# Reading an antibody interface on a Streptomyces SH3 domain-containing protein

A tyrosine in a loop of the target, an SH3 domain-containing protein from Streptomyces, met both chains of the starting antibody Fv.

Target sequence: MSIQRYPVAPGVRLNVRSGPGTQYPIVRTLPLGATVPVYCQTYGTWVTGPYGTTNIWDKIDDGAEYVSDAYVHTGSDGMVAPRC

Starting design: VH: EVQLVESGPALVKPTQTLTLTCSFSGFSLSTTDVLVSWIRQPPGKALEWLALILVSEEQQYITYSSSLKTRLTISKDTSKSQVVLTMTNMDPVDTATYYCARDIPPSTDKVRAFGLWGRGTLVTVSS VL: QPVLTQPPSASGTPGQRVTISCSGSSSNIGRYSVSWYQQVPGTAPKLLIYGNNKRPSGVPDRFSGSKSATSASLAISGLQSEDEADYYCAAMDDSLNPIIVFGGGTKLTVL

That tyrosine was Y51. Target residues carry no prefix, while H: and L: mark the binder's heavy and light chains, each numbered sequentially. All structures were predicted, and the binding outcomes were computed from them, not measured. Each trial made one or two swaps in the working design, the best so far.

## 1. H:Y61→S

H:Y61, in CDR-H2, rested against V12 and P50. Taken on its own, the swap appeared binding-neutral in the prediction and was not kept. Serine retained only P50, suggesting that the ring was dispensable in this design.

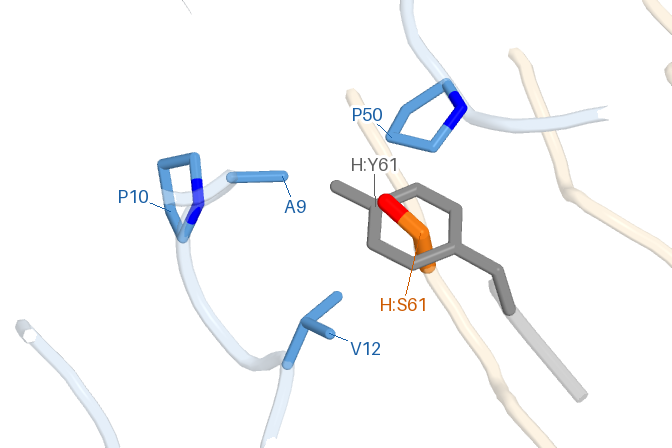
H:Y61→S near A9, P10, V12 and P50, with the old side chain gray, the new orange and target residues blue. Dashes in these pictures mark polar contacts in a single prediction; the discussion ignores those that don't recur across predictions.

## 2. L:D94→N and L:N97→H

In CDR-L3, L:D94 hydrogen-bonded to H73, while L:N97 hydrogen-bonded to Y51 and touched both rings. The resulting binder was predicted to be tighter and became the working design. L:N94 kept the H73 bond, L:H97 only grazed P10, and L:R31 gained a bond to the G75 backbone. Removing a negative charge may have suited a site containing D69 and D77, but neither swap was isolated.

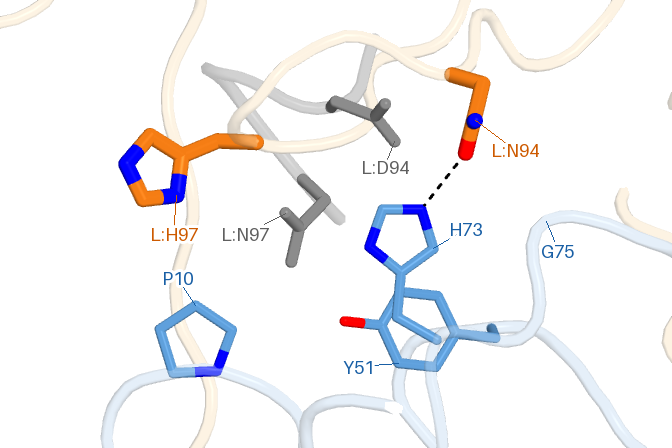
L:D94→N and L:N97→H with P10, Y51, H73 and G75.

## 3. L:P98→L

L:P98, in CDR-L3, lay against Y51 and H73. With leucine, the modelled association seemed to deteriorate. Both contacts survived, but the L:R31 bond to G75 disappeared. Proline restricts the backbone, so it may have been holding the loop in shape.

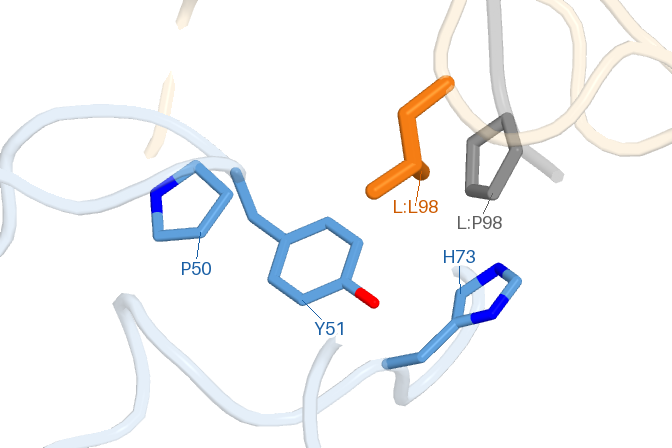
L:P98→L with P50, Y51 and H73.

## 4. H:Q59→Y

H:Q59, in CDR-H2, hydrogen-bonded to the R13 backbone and touched Y71. By the computed verdict, this was probably a neutral change, and glutamine stayed. Tyrosine contacted V12, L14 and Y71 and hydrogen-bonded to N15, perhaps just compensating for the lost R13 bond.

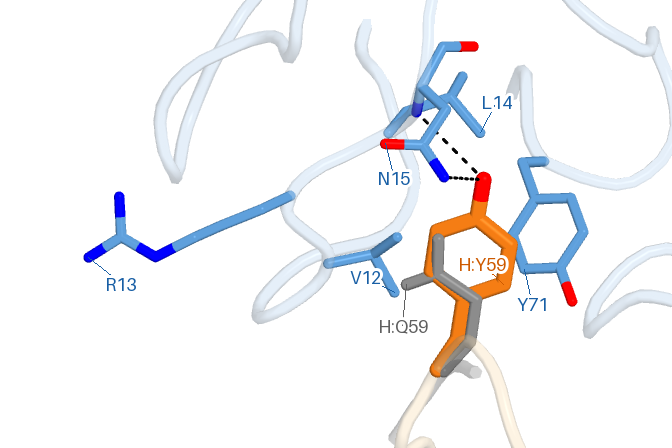
H:Q59→Y with V12, R13, L14, N15 and Y71.

## 5. H:S107→V and L:L96→N

H:S107, in CDR-H3, brushed W46, and L:L96, in CDR-L3, brushed H73. Here the pair lowered predicted binding. Both replacements made only faint contacts, which left the loss unexplained.

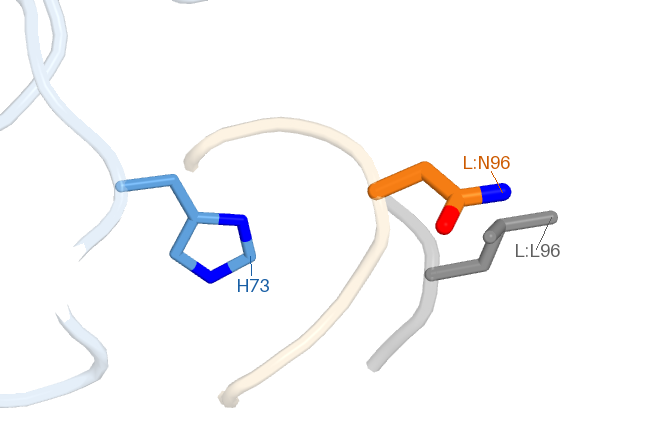
L:L96→N beside H73.

## 6. H:T108→V and L:L96→Y

H:T108, in CDR-H3, scarcely reached W46, and L:L96 scarcely reached H73. Of the working design and this variant, the better predicted binder was the working design. H:V108 stayed peripheral, L:Y96 settled against P10, and L:R31 lost its G75 bond. Either the missing hydroxyl of threonine or the added bulk of tyrosine could have been responsible.

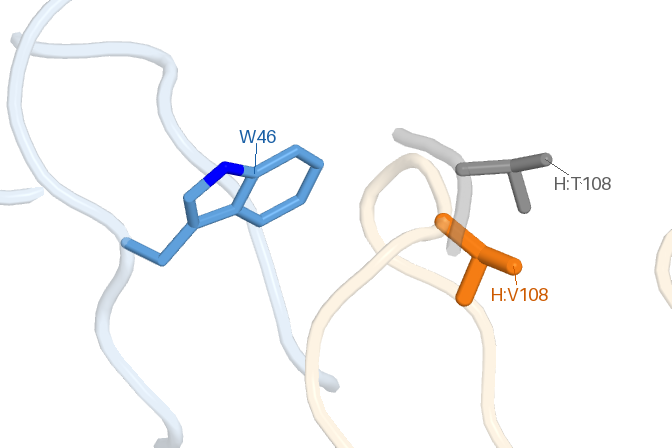
H:T108→V beside W46.

## 7. H:K110→S and H:V111→L

H:K110, in CDR-H3, formed a salt bridge with D69, hydrogen-bonded to T74 and the D69 and V72 backbones, and touched T54 and D77. H:V111 skimmed G52 and T53. Taken together, the swaps appeared to disfavor binding in the model. Both new residues made only glancing contact. Serine is short and uncharged, so losing the lysine network was the likely cause, although leucine may have contributed.

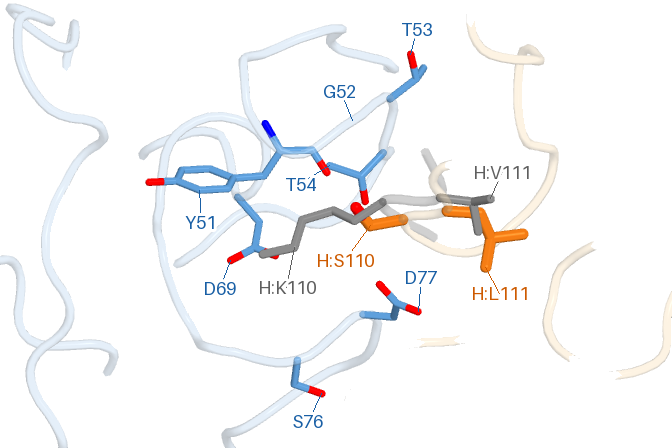
H:K110→S and H:V111→L with T53, T54, D69 and D77.

## 8. L:Y32→N

L:Y32, in CDR-L1, lay across G75, S76 and D77. The resulting binder was predicted to be looser than the working design. Asparagine found no lasting contact, and gains elsewhere did not compensate. A broad ring probably covered this loop better than a small amide could.

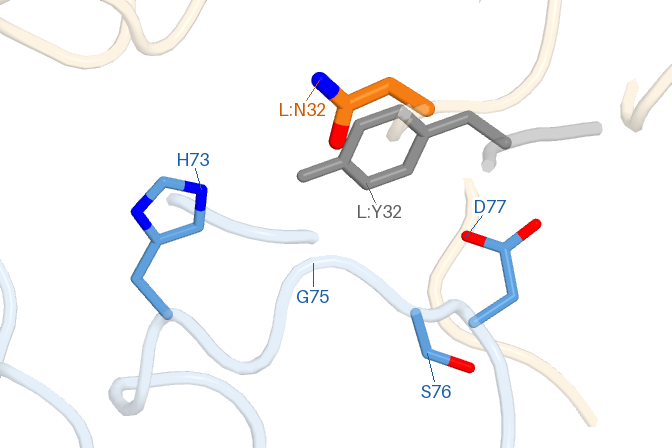
L:Y32→N with H73, G75, S76 and D77.

## 9. H:L35→F and H:P106→R

H:L35, in CDR-H1, contacted T48 and G49, while H:P106, in CDR-H3, contacted W46 and T53. With both swaps, the predicted association seemed to deteriorate sharply. Phenylalanine kept only T48, arginine kept only W46, and CDR-H2 lost contacts with A9, R13 and Y71. One or both larger side chains may have displaced the heavy chain.

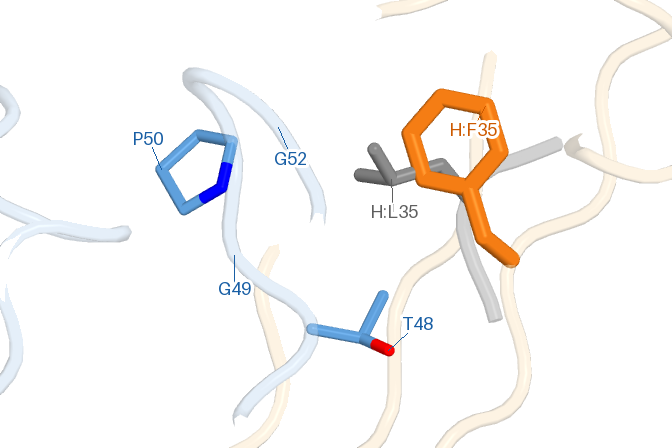
H:L35→F with T48, G49, P50 and G52.

## 10. H:P106→Y

H:P106 sat against W46 and T53. The computed verdict was that this was probably a far better binder, and it became the working design. Tyrosine itself made no stable target contact, but H:D109 and H:V111 now met D77. Replacing proline may have let CDR-H3 settle differently, though the contacts did not explain so large a gain.

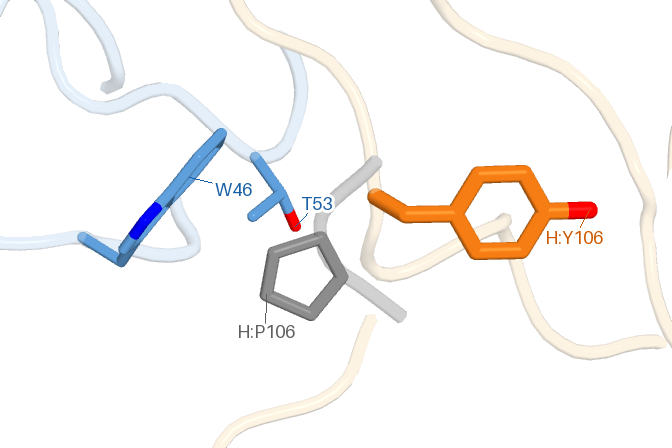
H:P106→Y with W46 and T53.

## 11. H:E58→D and H:Q59→N

In CDR-H2, H:E58 formed a salt bridge with R17, and H:Q59 engaged the R13 backbone and Y71. Here the swaps lowered predicted binding. H:D58 lost steady contact, and H:N59 hydrogen-bonded to Y71 instead of R13. Each side chain kept its functional group but became one carbon shorter, suggesting that reach mattered.

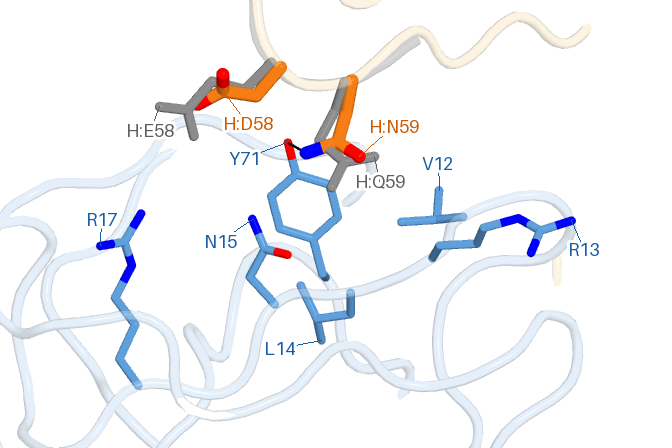
H:E58→D and H:Q59→N with R13, N15, R17 and Y71.

## 12. H:Q60→N and L:H97→G

H:Q60, in CDR-H2, grazed V12, and L:H97 now leaned on P10. Of the two designs, the working design was expected to bind better. H:N60 remained marginal, glycine lost P10, and neighboring L:S95 and L:L96 shed contacts with H73, P7 and P10. Glycine's flexibility may have loosened CDR-L3, although it was not tested alone.

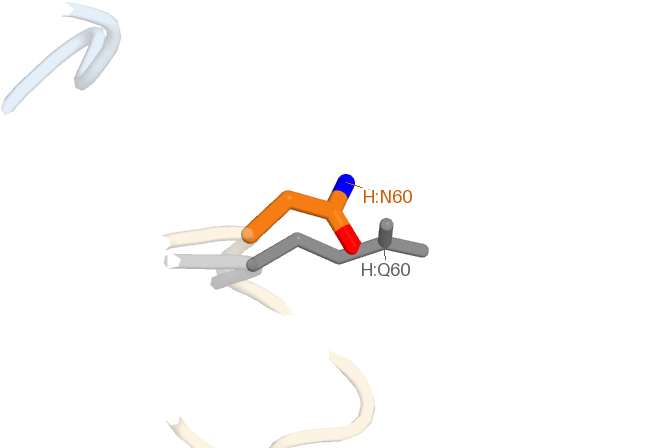
H:Q60→N, with no target residue close enough to draw.

## 13. L:P98→D

L:P98 now rested on P50 and Y51. Taken on its own, the swap appeared to disfavor modelled binding. Aspartate left both rings and hydrogen-bonded to H73, while L:S95 lost its own H73 bond. As with leucine, the loop probably missed proline's constraint, and a charge may also have suited these rings poorly.

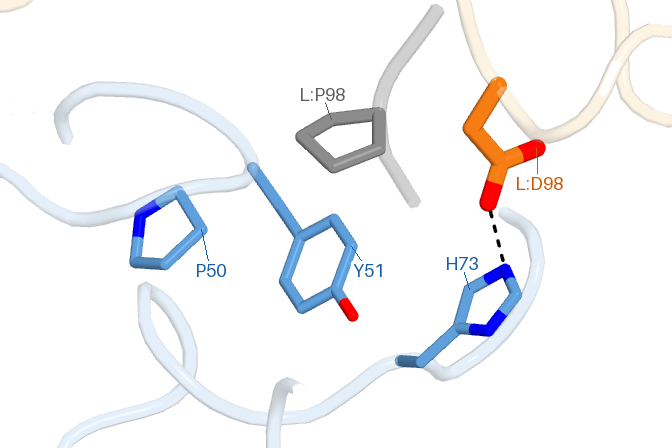
L:P98→D with P50, Y51 and H73.

## 14. H:D109→Y and L:L96→I

H:D109, in CDR-H3, touched D77 and G78. L:L96 now contacted P7, P10 and H73, its backbone hydrogen-bonding to Y51. The resulting binder was predicted to be far looser than the working design. Tyrosine added I56, but isoleucine held no steady contact. Branching nearer the backbone may have spoiled the fit, though tyrosine could have shared the blame.

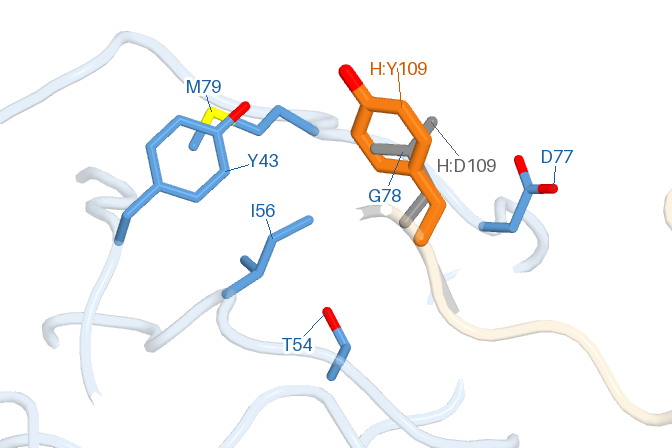
H:D109→Y with Y43, I56, D77 and G78.

## 15. H:V111→L and L:P98→A

H:V111 touched D77, and L:P98 touched P50 and Y51. With these swaps, the computed association seemed to weaken. Leucine kept D77, but alanine lost P50, and L:L96 slipped from P7 and P10. This again fitted a structural role for proline, without clearing the heavy-chain swap.

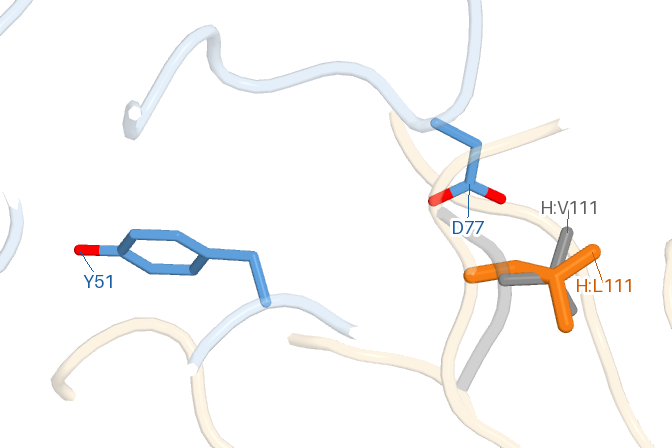
H:V111→L with Y51 and D77.

## 16. H:D33→E and L:R31→V

H:D33, in CDR-H1, brushed T48, and L:R31, in CDR-L1, skimmed G75 through D77. The prediction marked this as probably a worse binder. Glutamate gained a hydrogen bond to the T48 backbone, valine stayed peripheral, and L:L96 lost P7 and H73. The swapped residues' own contacts offered no explanation.

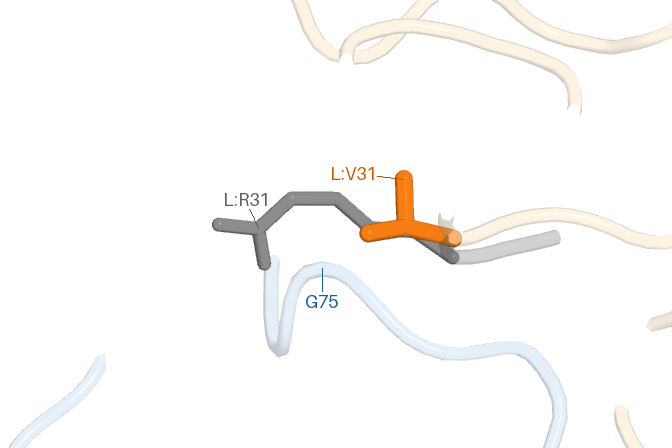
L:R31→V beside G75.

## 17. H:S107→T and L:N94→D

H:S107 lightly touched W46, T53 and T54, and L:N94 hydrogen-bonded to H73. Here the pair lowered predicted binding. Threonine stayed marginal and aspartate kept the bond, but L:S95 lost H73 and H:V111 lost D77. The restored negative charge may have been unwelcome, consistent with trial 2, but again it was not isolated.

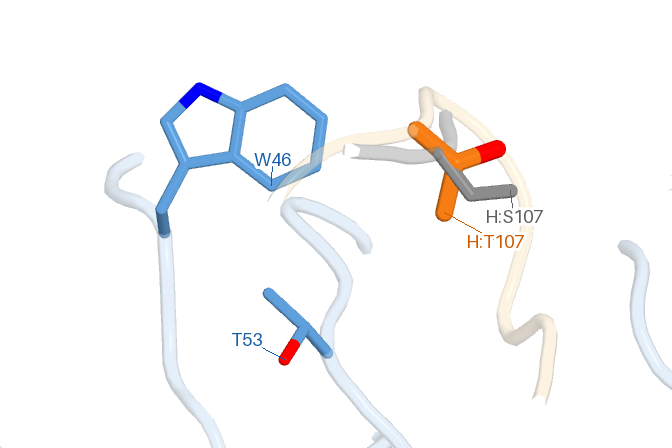
H:S107→T with W46 and T53.

## 18. H:Q59→L

H:Q59 hydrogen-bonded to the R13 backbone and lay against Y71. Between the variant and the working design, the predicted advantage went to the working design. Leucine contacted V12 and Y71, but its side chain could not hydrogen-bond. Since tyrosine had bonded to N15 and been tolerated, a polar link to this stretch probably mattered.

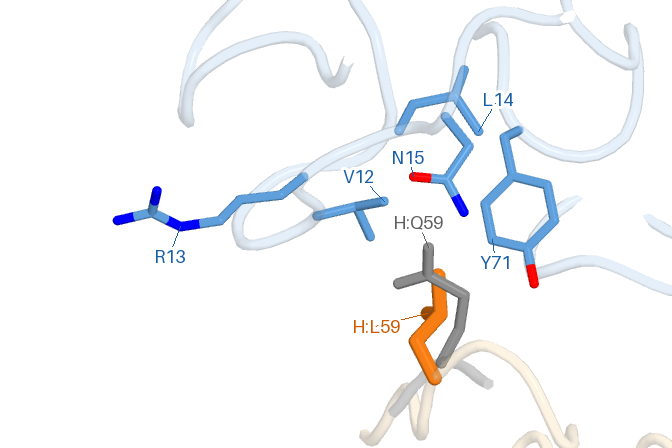
H:Q59→L with V12, R13, L14, N15 and Y71.

## The final design and what the target favors

The best design came from trial 10. It carried L:D94→N, L:N97→H and H:P106→Y, and was predicted to bind far better than the start, with a confidently modelled interface.

Final design: VH: EVQLVESGPALVKPTQTLTLTCSFSGFSLSTTDVLVSWIRQPPGKALEWLALILVSEEQQYITYSSSLKTRLTISKDTSKSQVVLTMTNMDPVDTATYYCARDIPYSTDKVRAFGLWGRGTLVTVSS VL: QPVLTQPPSASGTPGQRVTISCSGSSSNIGRYSVSWYQQVPGTAPKLLIYGNNKRPSGVPDRFSGSKSATSASLAISGLQSEDEADYYCAAMDNSLHPIIVFGGGTKLTVL

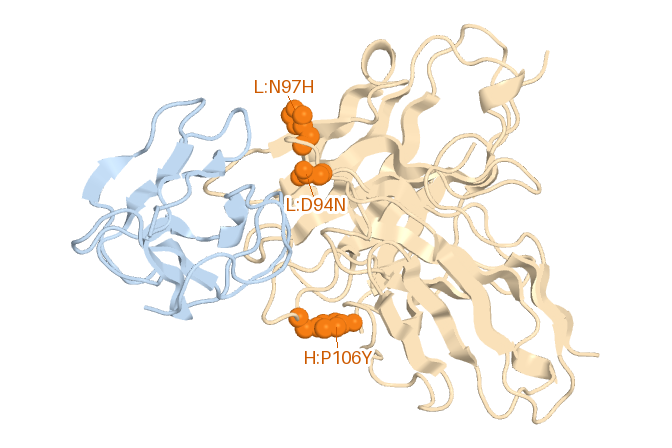
The final complex, with the target pale blue, the binder pale orange and side chains differing from the start as orange spheres.

In the heavy chain, the predictions favored a long, positive side chain at H:K110, facing D69, V72 and T74. They also favored enough reach at H:E58 to meet R17, and a hydrogen-bonding residue at H:59 that could reach R13 or N15. Tyrosine at H:106 gave the largest predicted gain, apparently indirectly.

In the light chain, they favored an aromatic ring at L:Y32 over G75 through D77, and proline at L:98 beside P50 and Y51. Paired swaps pointed more tentatively to a neutral amide at L:94 for H73, with leucine at L:96 and histidine at L:97 against P10.

The predictions argued against shortening the long polar side chains, shrinking L:Y32, replacing L:P98 or making H:59 purely hydrophobic, and possibly against enlarging H:L35 beside G49. Like the evidence for H:K110 and H:E58, that last warning rested on a paired swap. A new contact alone did not ensure better predicted binding, especially when CDR-L3 lost contacts in exchange.